# Tuning a nanobody against a DNA repair methyltransferase

The target is methylated-DNA--protein-cysteine methyltransferase from Selenomonas: MIAYAFYESPFGLLKIGVANGKVILIGMVPKADTVSQPTPLSAEVYRQLQEYFAGQRTVFTIPYAFQGTSFQQAVWAQIAKIPYGRTVTYKDIAQAIGKPRAFQATGRAVGANPLTILIPCHRVVGSNGEMTGYAYGLEMKKTLLDLESTSSITCHNTLSHR

The starting binder is a 118-residue nanobody: QVQLVESGGGLVQAGGSLRLSCAASGFTESASLYAWFRRAPGKEREFVAAIFTRTGTAFYTDSVKGRFTISRDHAKNTVSLQMNSLRPEDTAVYYCATRDPPDGFRYWGQGTRVTVSA

The two are predicted to dock like this:
Amino acid sequence: MIAYAFYESPFGLLKIGVANGKVILIGMVPKADTVSQPTPLSAEVYRQLQEYFAGQRTVFTIPYAFQGTSFQQAVWAQIAKIPYGRTVTYKDIAQAIGKPRAFQATGRAVGANPLTILIPCHRVVGSNGEMTGYAYGLEMKKTLLDLESTSSITCHNTLSHR
Amino acid sequence: QVQLVESGGGLVQAGGSLRLSCAASGFTESASLYAWFRRAPGKEREFVAAIFTRTGTAFYTDSVKGRFTISRDHAKNTVSLQMNSLRPEDTAVYYCATRDPPDGFRYWGQGTRVTVSA
Repeated sequence: MIAYAFYESPFGLLKIGVANGKVILIGMVPKADTVSQPTPLSAEVYRQLQEYFAGQRTVFTIPYAFQGTSFQQAVWAQIAKIPYGRTVTYKDIAQAIGKPRAFQATGRAVGANPLTILIPCHRVVGSNGEMTGYAYGLEMKKTLLDLESTSSITCHNTLSHR
Repeated sequence: QVQLVESGGGLVQAGGSLRLSCAASGFTESASLYAWFRRAPGKEREFVAAIFTRTGTAFYTDSVKGRFTISRDHAKNTVSLQMNSLRPEDTAVYYCATRDPPDGFRYWGQGTRVTVSA
């Protein structure tokens, strides 16, 4: 049995699905498409996402499970390892899963990410750092990357000296 | 030197309004997020609102949603918090802050005091 809950976010309505004590879905939807059934786990996911959106959280502590093919799960597992504030390329992911020529399939699996933000597919970029493709639009991808990026505010704090 | 300076605090009756302002100086244009936090007497600092500077997208804690509006005036390099329908529980010192990832909010103002009387 999957319990779905809906929460507002800066990017629109979040849908969170929970089954067997694990999060199995986090996505953006245009409107609620079923009756909302909040659980302690879905509320905790939302609380951590609120902290993330507010710039206060860099690591999630949420139990989740993948539902997908072996190939998809391998891709998503690699995406899960990308640190906050870092990016990798689609090529890097394909190489890491031992299928260095599977670019198109890797791209499709990245786009099929069932756990937006928690599995940080926004951190996967094109080879030139290009912002190509994101399930919820490039503006959201840019905003998430900007939130996570090292600011130039810190770049000059050690150079001025007396 | 990076500085954030808040203003606009004061005493107001419940149901009233105040507009807080935060003047930012010494920044490059790379600051991507500004936030307001507050600290009520005897309590820990809590998040109130944030604005993403690239898109103008705003985010609010549940208790202020619909009553508070965060905005940015790029020309004046200020961030504002319009607070309507104020309640006694909104009484706090309000702080403007900006992020220095990954270390969280690194730059903070001195705070401006808001008192909401019954």

The site joins two helical stretches of the target, around F53 and A54 and around T143 to L147, with nearby loops carrying P10, G55, Y84 and S152. All three of the nanobody's binding loops, CDR1 to CDR3, reach this surface, as does part of its framework. Numbering is sequential along each chain and follows no antibody scheme.

Every structure and binding outcome here is computed, not measured. Each round mutates the best design so far, the incumbent, and is compared with it.

## The far end of CDR3, and CDR1

Round 1 tries G104S+R106T. Relative to the incumbent, predicted affinity is lowered. Binder G104 only grazes target G55, and binder R106 has no steady partner, so the old contacts do not explain the loss. The variant cannot be placed reliably; perhaps the loop needs glycine's flexibility.

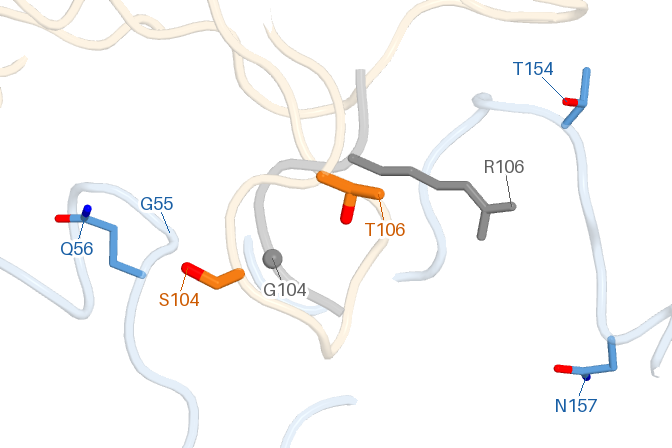
G104S+R106T near target G55, Q56, T154 and N157, with old side chains gray, new ones orange and target residues blue. Throughout, dashed lines are the polar contacts of just the one model drawn; the discussion ignores those that don't recur across predictions.

In round 2, S30N+L33S is predicted to lower affinity. Binder S30 sits against target S152 and makes hydrogen bonds with it, while binder L33 brushes target A54, G55 and L147. The new contacts are uncertain. Asparagine may not reproduce serine's bonding geometry, or losing leucine may leave the loop less supported.

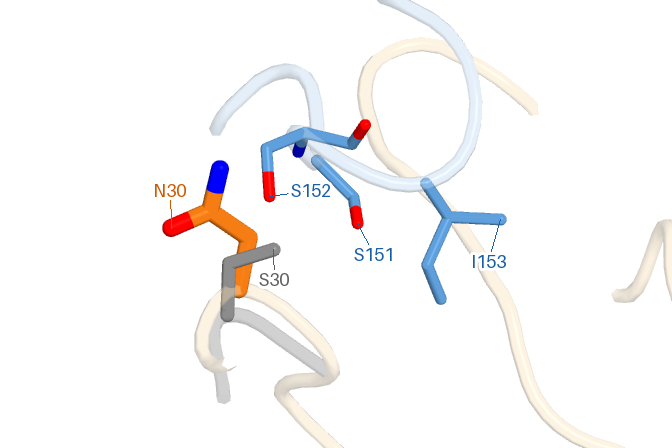
S30N, laid onto the earlier design's pose, beside target S151, S152 and I153.

Carrying L33V+R106S in round 3, the modelled complex appears less stable than the incumbent's. No dependable pose emerges, and neither original residue makes a firm target contact. The cause may lie in loop shape, but the two mutations cannot be separated.

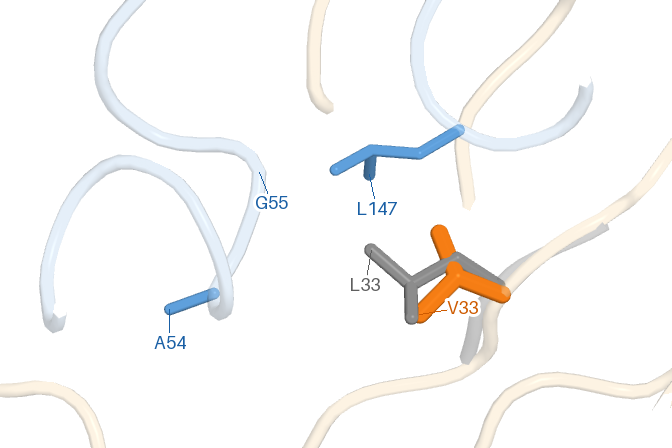
L33V, laid onto the earlier design's pose, beside target A54, G55 and L147.

## CDR2 and the tip of CDR3

Round 4 tests F52R+P101A. Predicted verdict: a large loss. Binder F52 rests against target P10, T143 and L147, and binder P101 against target E148 and S149. The variant's placement is unresolved, but arginine would bring a charge into a mostly nonpolar patch, while alanine would remove proline's backbone restraint.

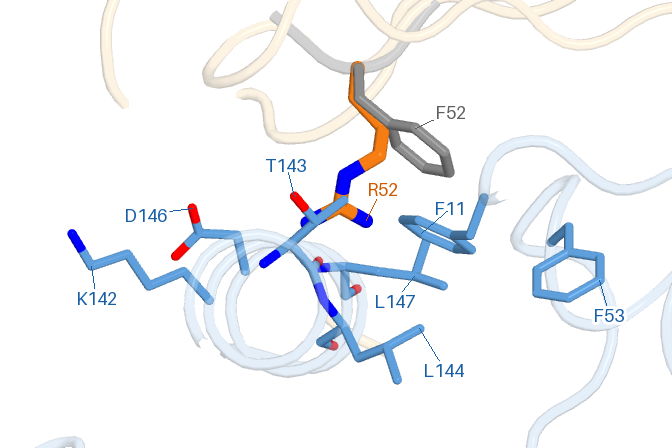
F52R, laid onto the earlier design's pose, among target F11, F53, T143, D146 and L147.

Against the incumbent, round 5's A58F+P101T is predicted to make a poorer binder. Binder A58 only skims target P10, and there may be no room for a ring. Threonine could also disturb the proline's fit against target E148 and S149. Without a trustworthy pose, both remain guesses.

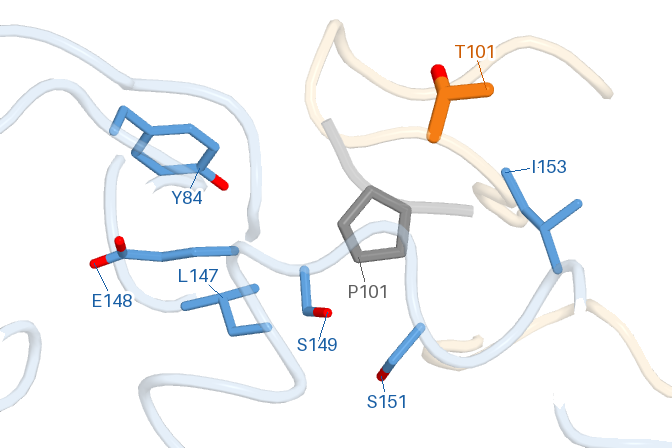
P101T with target Y84, L147, E148 and S149.

## CDR1 and the target's C-terminal stretch

Predicted binding for round 6's F27S+S32G is weaker than the incumbent's. Binder F27 leans on target I153, and binder S32 touches target D146 and hydrogen-bonds to its backbone. Where the variant sits is unclear, but the mutations remove an aromatic ring and the hydroxyl at position 32, and either could matter.

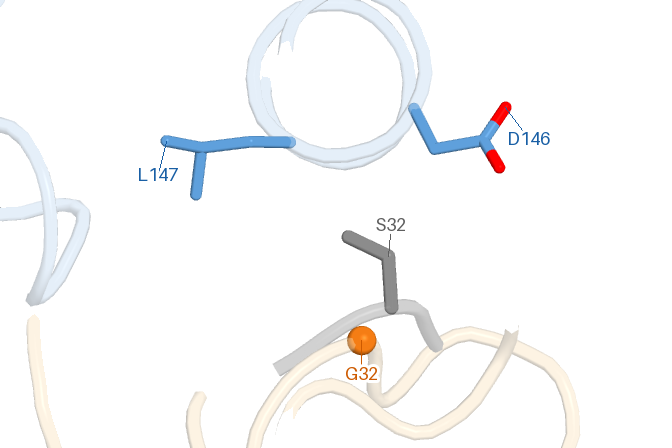
S32G beside target D146 and L147.

Consider S32N+T98A in round 7. Predicted affinity falls below the incumbent's. Binder T98 has only glancing contact with target I153, whereas binder S32 has its bond to target D146. The new arrangement is uncertain; asparagine can form hydrogen bonds too, but may be too long for this one.

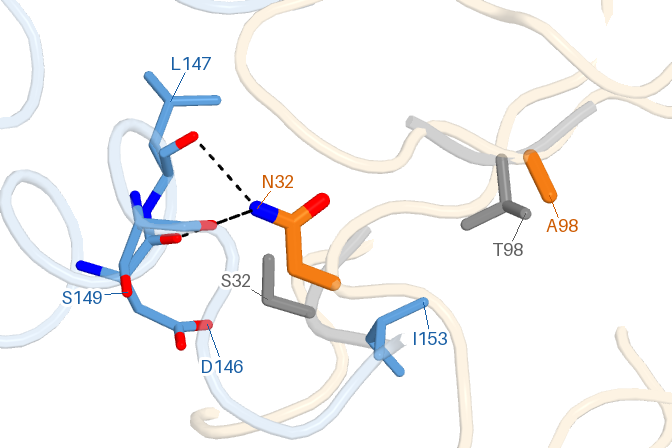
S32N+T98A with target D146, L147, S149 and I153.

Round 8's variant, T28Y+S30Q, is computed to be affinity-lowering. Binder T28 lies at the fringe of target S152 and I153, and binder S30 bonds to target S152. Neither replacement can be placed with confidence. Both longer amides tried at position 30 accompany losses, hinting that serine fits better, though neither is tested alone.

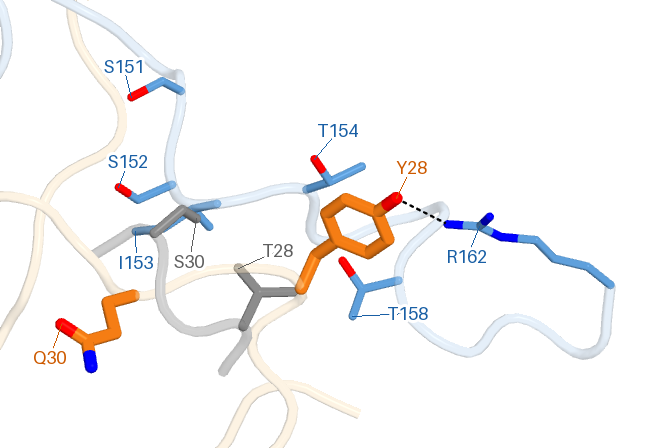
T28Y+S30Q near target S151, S152, I153 and T154.

## CDR2 and CDR3 around target F53 to G55

With A58T+R99K in round 9, the modelled complex looks less stable than the incumbent's. Binder R99 lies against target G55 and hydrogen-bonds to both its backbone and target Y84, while binder A58 hardly reaches the target. Lysine offers fewer hydrogen-bond donors, but no reliable pose shows whether that matters. The starting design remains the incumbent.

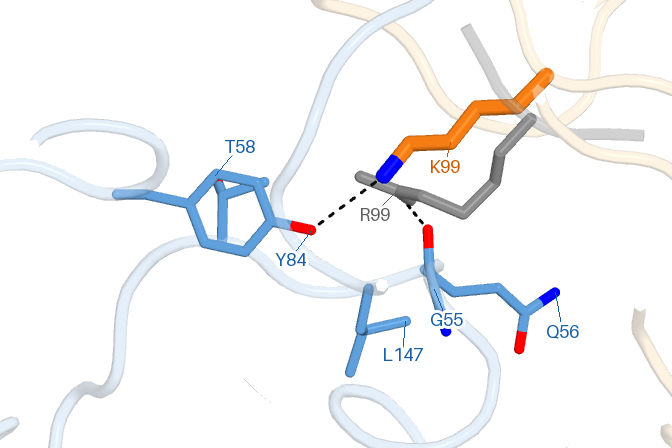
R99K with target G55, Q56, Y84 and L147.

Round 10 tests F52Y+R99K. Predicted verdict: a gain. Binder Y52 keeps contact with target P10 and T143, trades L147 for F11, and adds a hydrogen bond to the backbone of target F53. Binder K99 loses the bond to target G55 but still rests against it, keeps the bond to Y84 and picks up L147.

Because R99K appears in both a loss and a gain, tyrosine's added hydroxyl is a plausible source of the improvement, though it is not isolated. Both mutations carry forward.

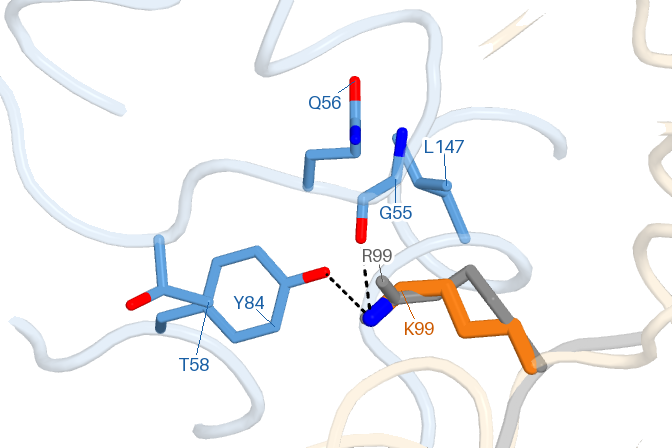
R99K among target G55, Q56, T58, Y84 and L147.

Against this new incumbent, round 11's F59V+F105T is predicted to leave a far poorer binder. Binder F59 covers target P10, Q50, F53 and A54, and binder F105 covers target A54 and G55. The variant has no convincing pose. Short, branched side chains probably cannot span the surface that these rings bury.

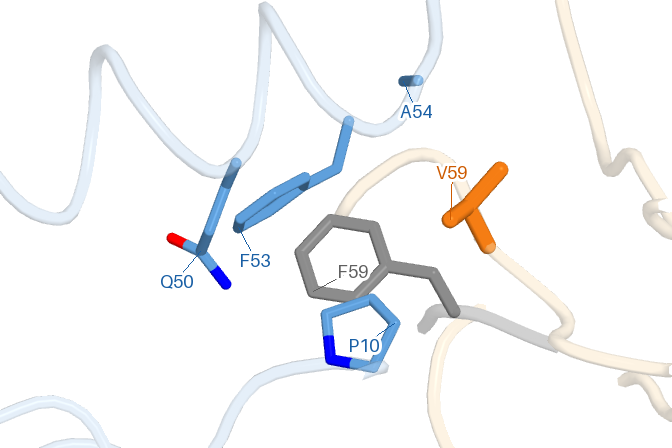
F59V facing target P10, Q50, F53 and A54.

## CDR2 along the target's T143 helix

Predicted binding for round 12's T57V+A58T is far stronger than the incumbent's. The pose shifts: where binder T57 touched target P10, V57 nestles against F11 and T143. Binder T58 only brushes target P10. Binder T55 gains contact with target K142 and T143, including a hydrogen bond to T143. Meanwhile, binder S32 loses its bond to target D146, and binder R54 leaves target K142.

Valine swaps threonine's hydroxyl for a methyl, which should suit an aromatic neighbor, but either mutation could drive the shift. Both join the incumbent.

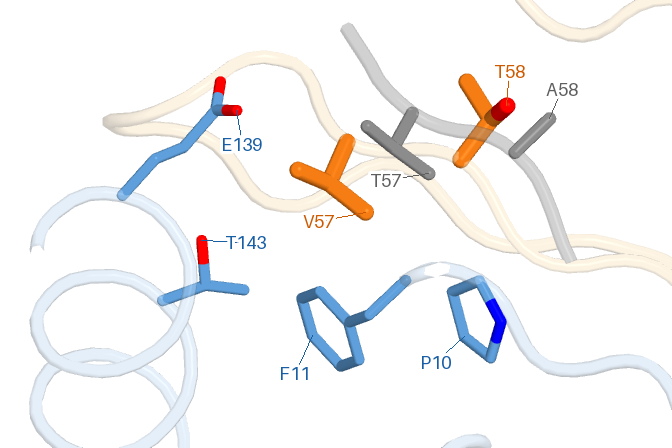
T57V+A58T with target P10, F11, E139 and T143.

Carrying S32Y+T55K in round 13, the modelled complex appears much less stable than the incumbent's. Binder T55 fits against target K142 and bonds to T143, while binder S32 lightly touches target D146 and L147. The new geometry is unknown. Lysine may forfeit that bond and repel target K142, and tyrosine may crowd the helix.

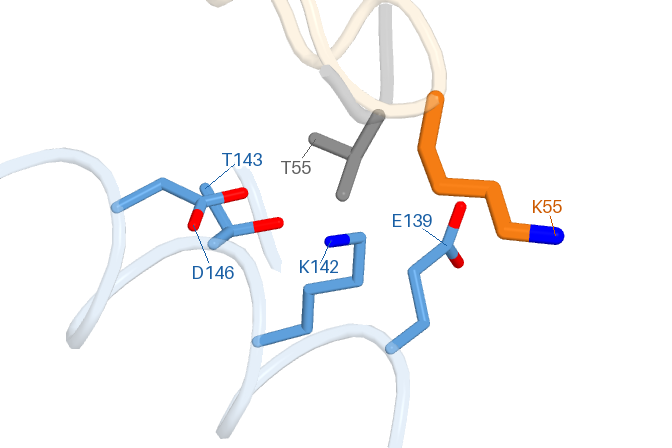
T55K, laid onto the earlier design's pose, beside target E139, K142, T143 and D146.

## CDR3 and CDR2 across both helices

Round 14 tests P101S+F105Y. Predicted verdict: a gain. Binder P101 lay against target L147, E148 and S149, whereas S101 merely grazes S149 and T150. Binder Y105 stays against target G55 and exchanges phenylalanine's packing with A54 for a hydrogen bond to its backbone. Binder S32 also recovers its bond to the backbone of target D146.

The added bonds may outweigh the lost packing, and proline is evidently dispensable in this setting. Both mutations are kept.

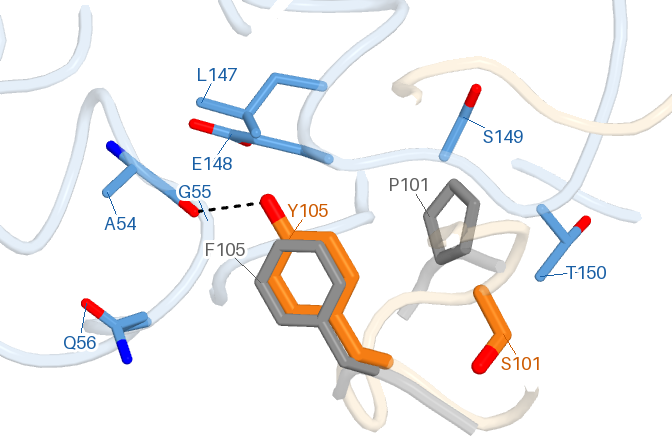
P101S+F105Y with target A54, G55, L147, S149 and T150.

Against the incumbent, round 15's V57K+K99T is predicted to give a far poorer binder. Binder V57 sits against target F11 and T143. Binder K99 lies along target G55 and L147, bonding to Y84 and the L147 backbone. The variant cannot be positioned reliably, but lysine at 57 would risk burying a charge, and threonine at 99 is probably too short to bridge those partners.

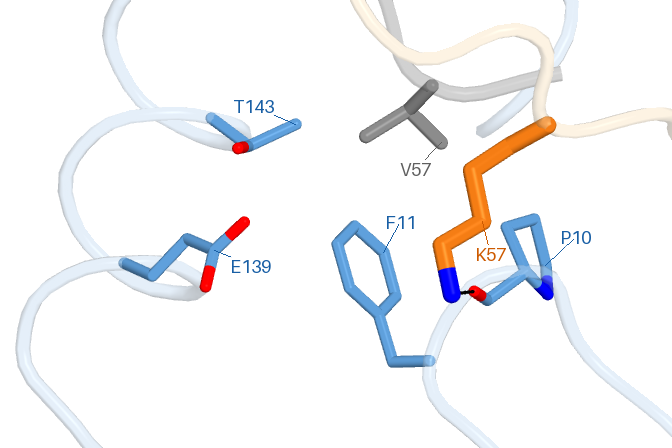
V57K beside target P10, F11, E139 and T143.

## The whole interface

The best design comes from round 14: QVQLVESGGGLVQAGGSLRLSCAASGFTESASLYAWFRRAPGKEREFVAAIYTRTGVTFYTDSVKGRFTISRDHAKNTVSLQMNSLRPEDTAVYYCATKDSPDGYRYWGQGTRVTVSA

It carries F52Y+T57V+A58T+R99K+P101S+F105Y, has a confidently modelled interface, and is predicted to bind far better than the start.

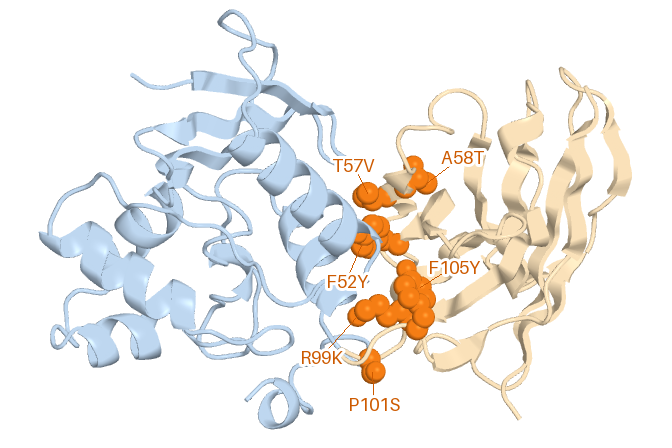
The final complex, with the target pale blue, the binder pale orange and side chains that differ from the start as orange spheres.

The predictions favor aromatic rings around target F53 to G55: binder F59 for broad packing, and Y52 and Y105 for packing plus hydrogen bonds to the target's backbone. Beside target F11 and T143, they favor compact, uncharged side chains, nonpolar at binder position 57 and hydrogen-bonding at 55. Binder position 99 appears to need a long donor that reaches target Y84. Binder S32, F37, F47, R54, D62 and P102 supply the surrounding contacts.

The predictions disfavor positive charge at binder positions 52, 55 and 57, shrinking the rings at 59 and 105, and replacing S32. Since every round pairs two mutations, these preferences are inferences, and context matters: A58T and R99K lose as a pair, yet both belong to the design with the best predicted binding.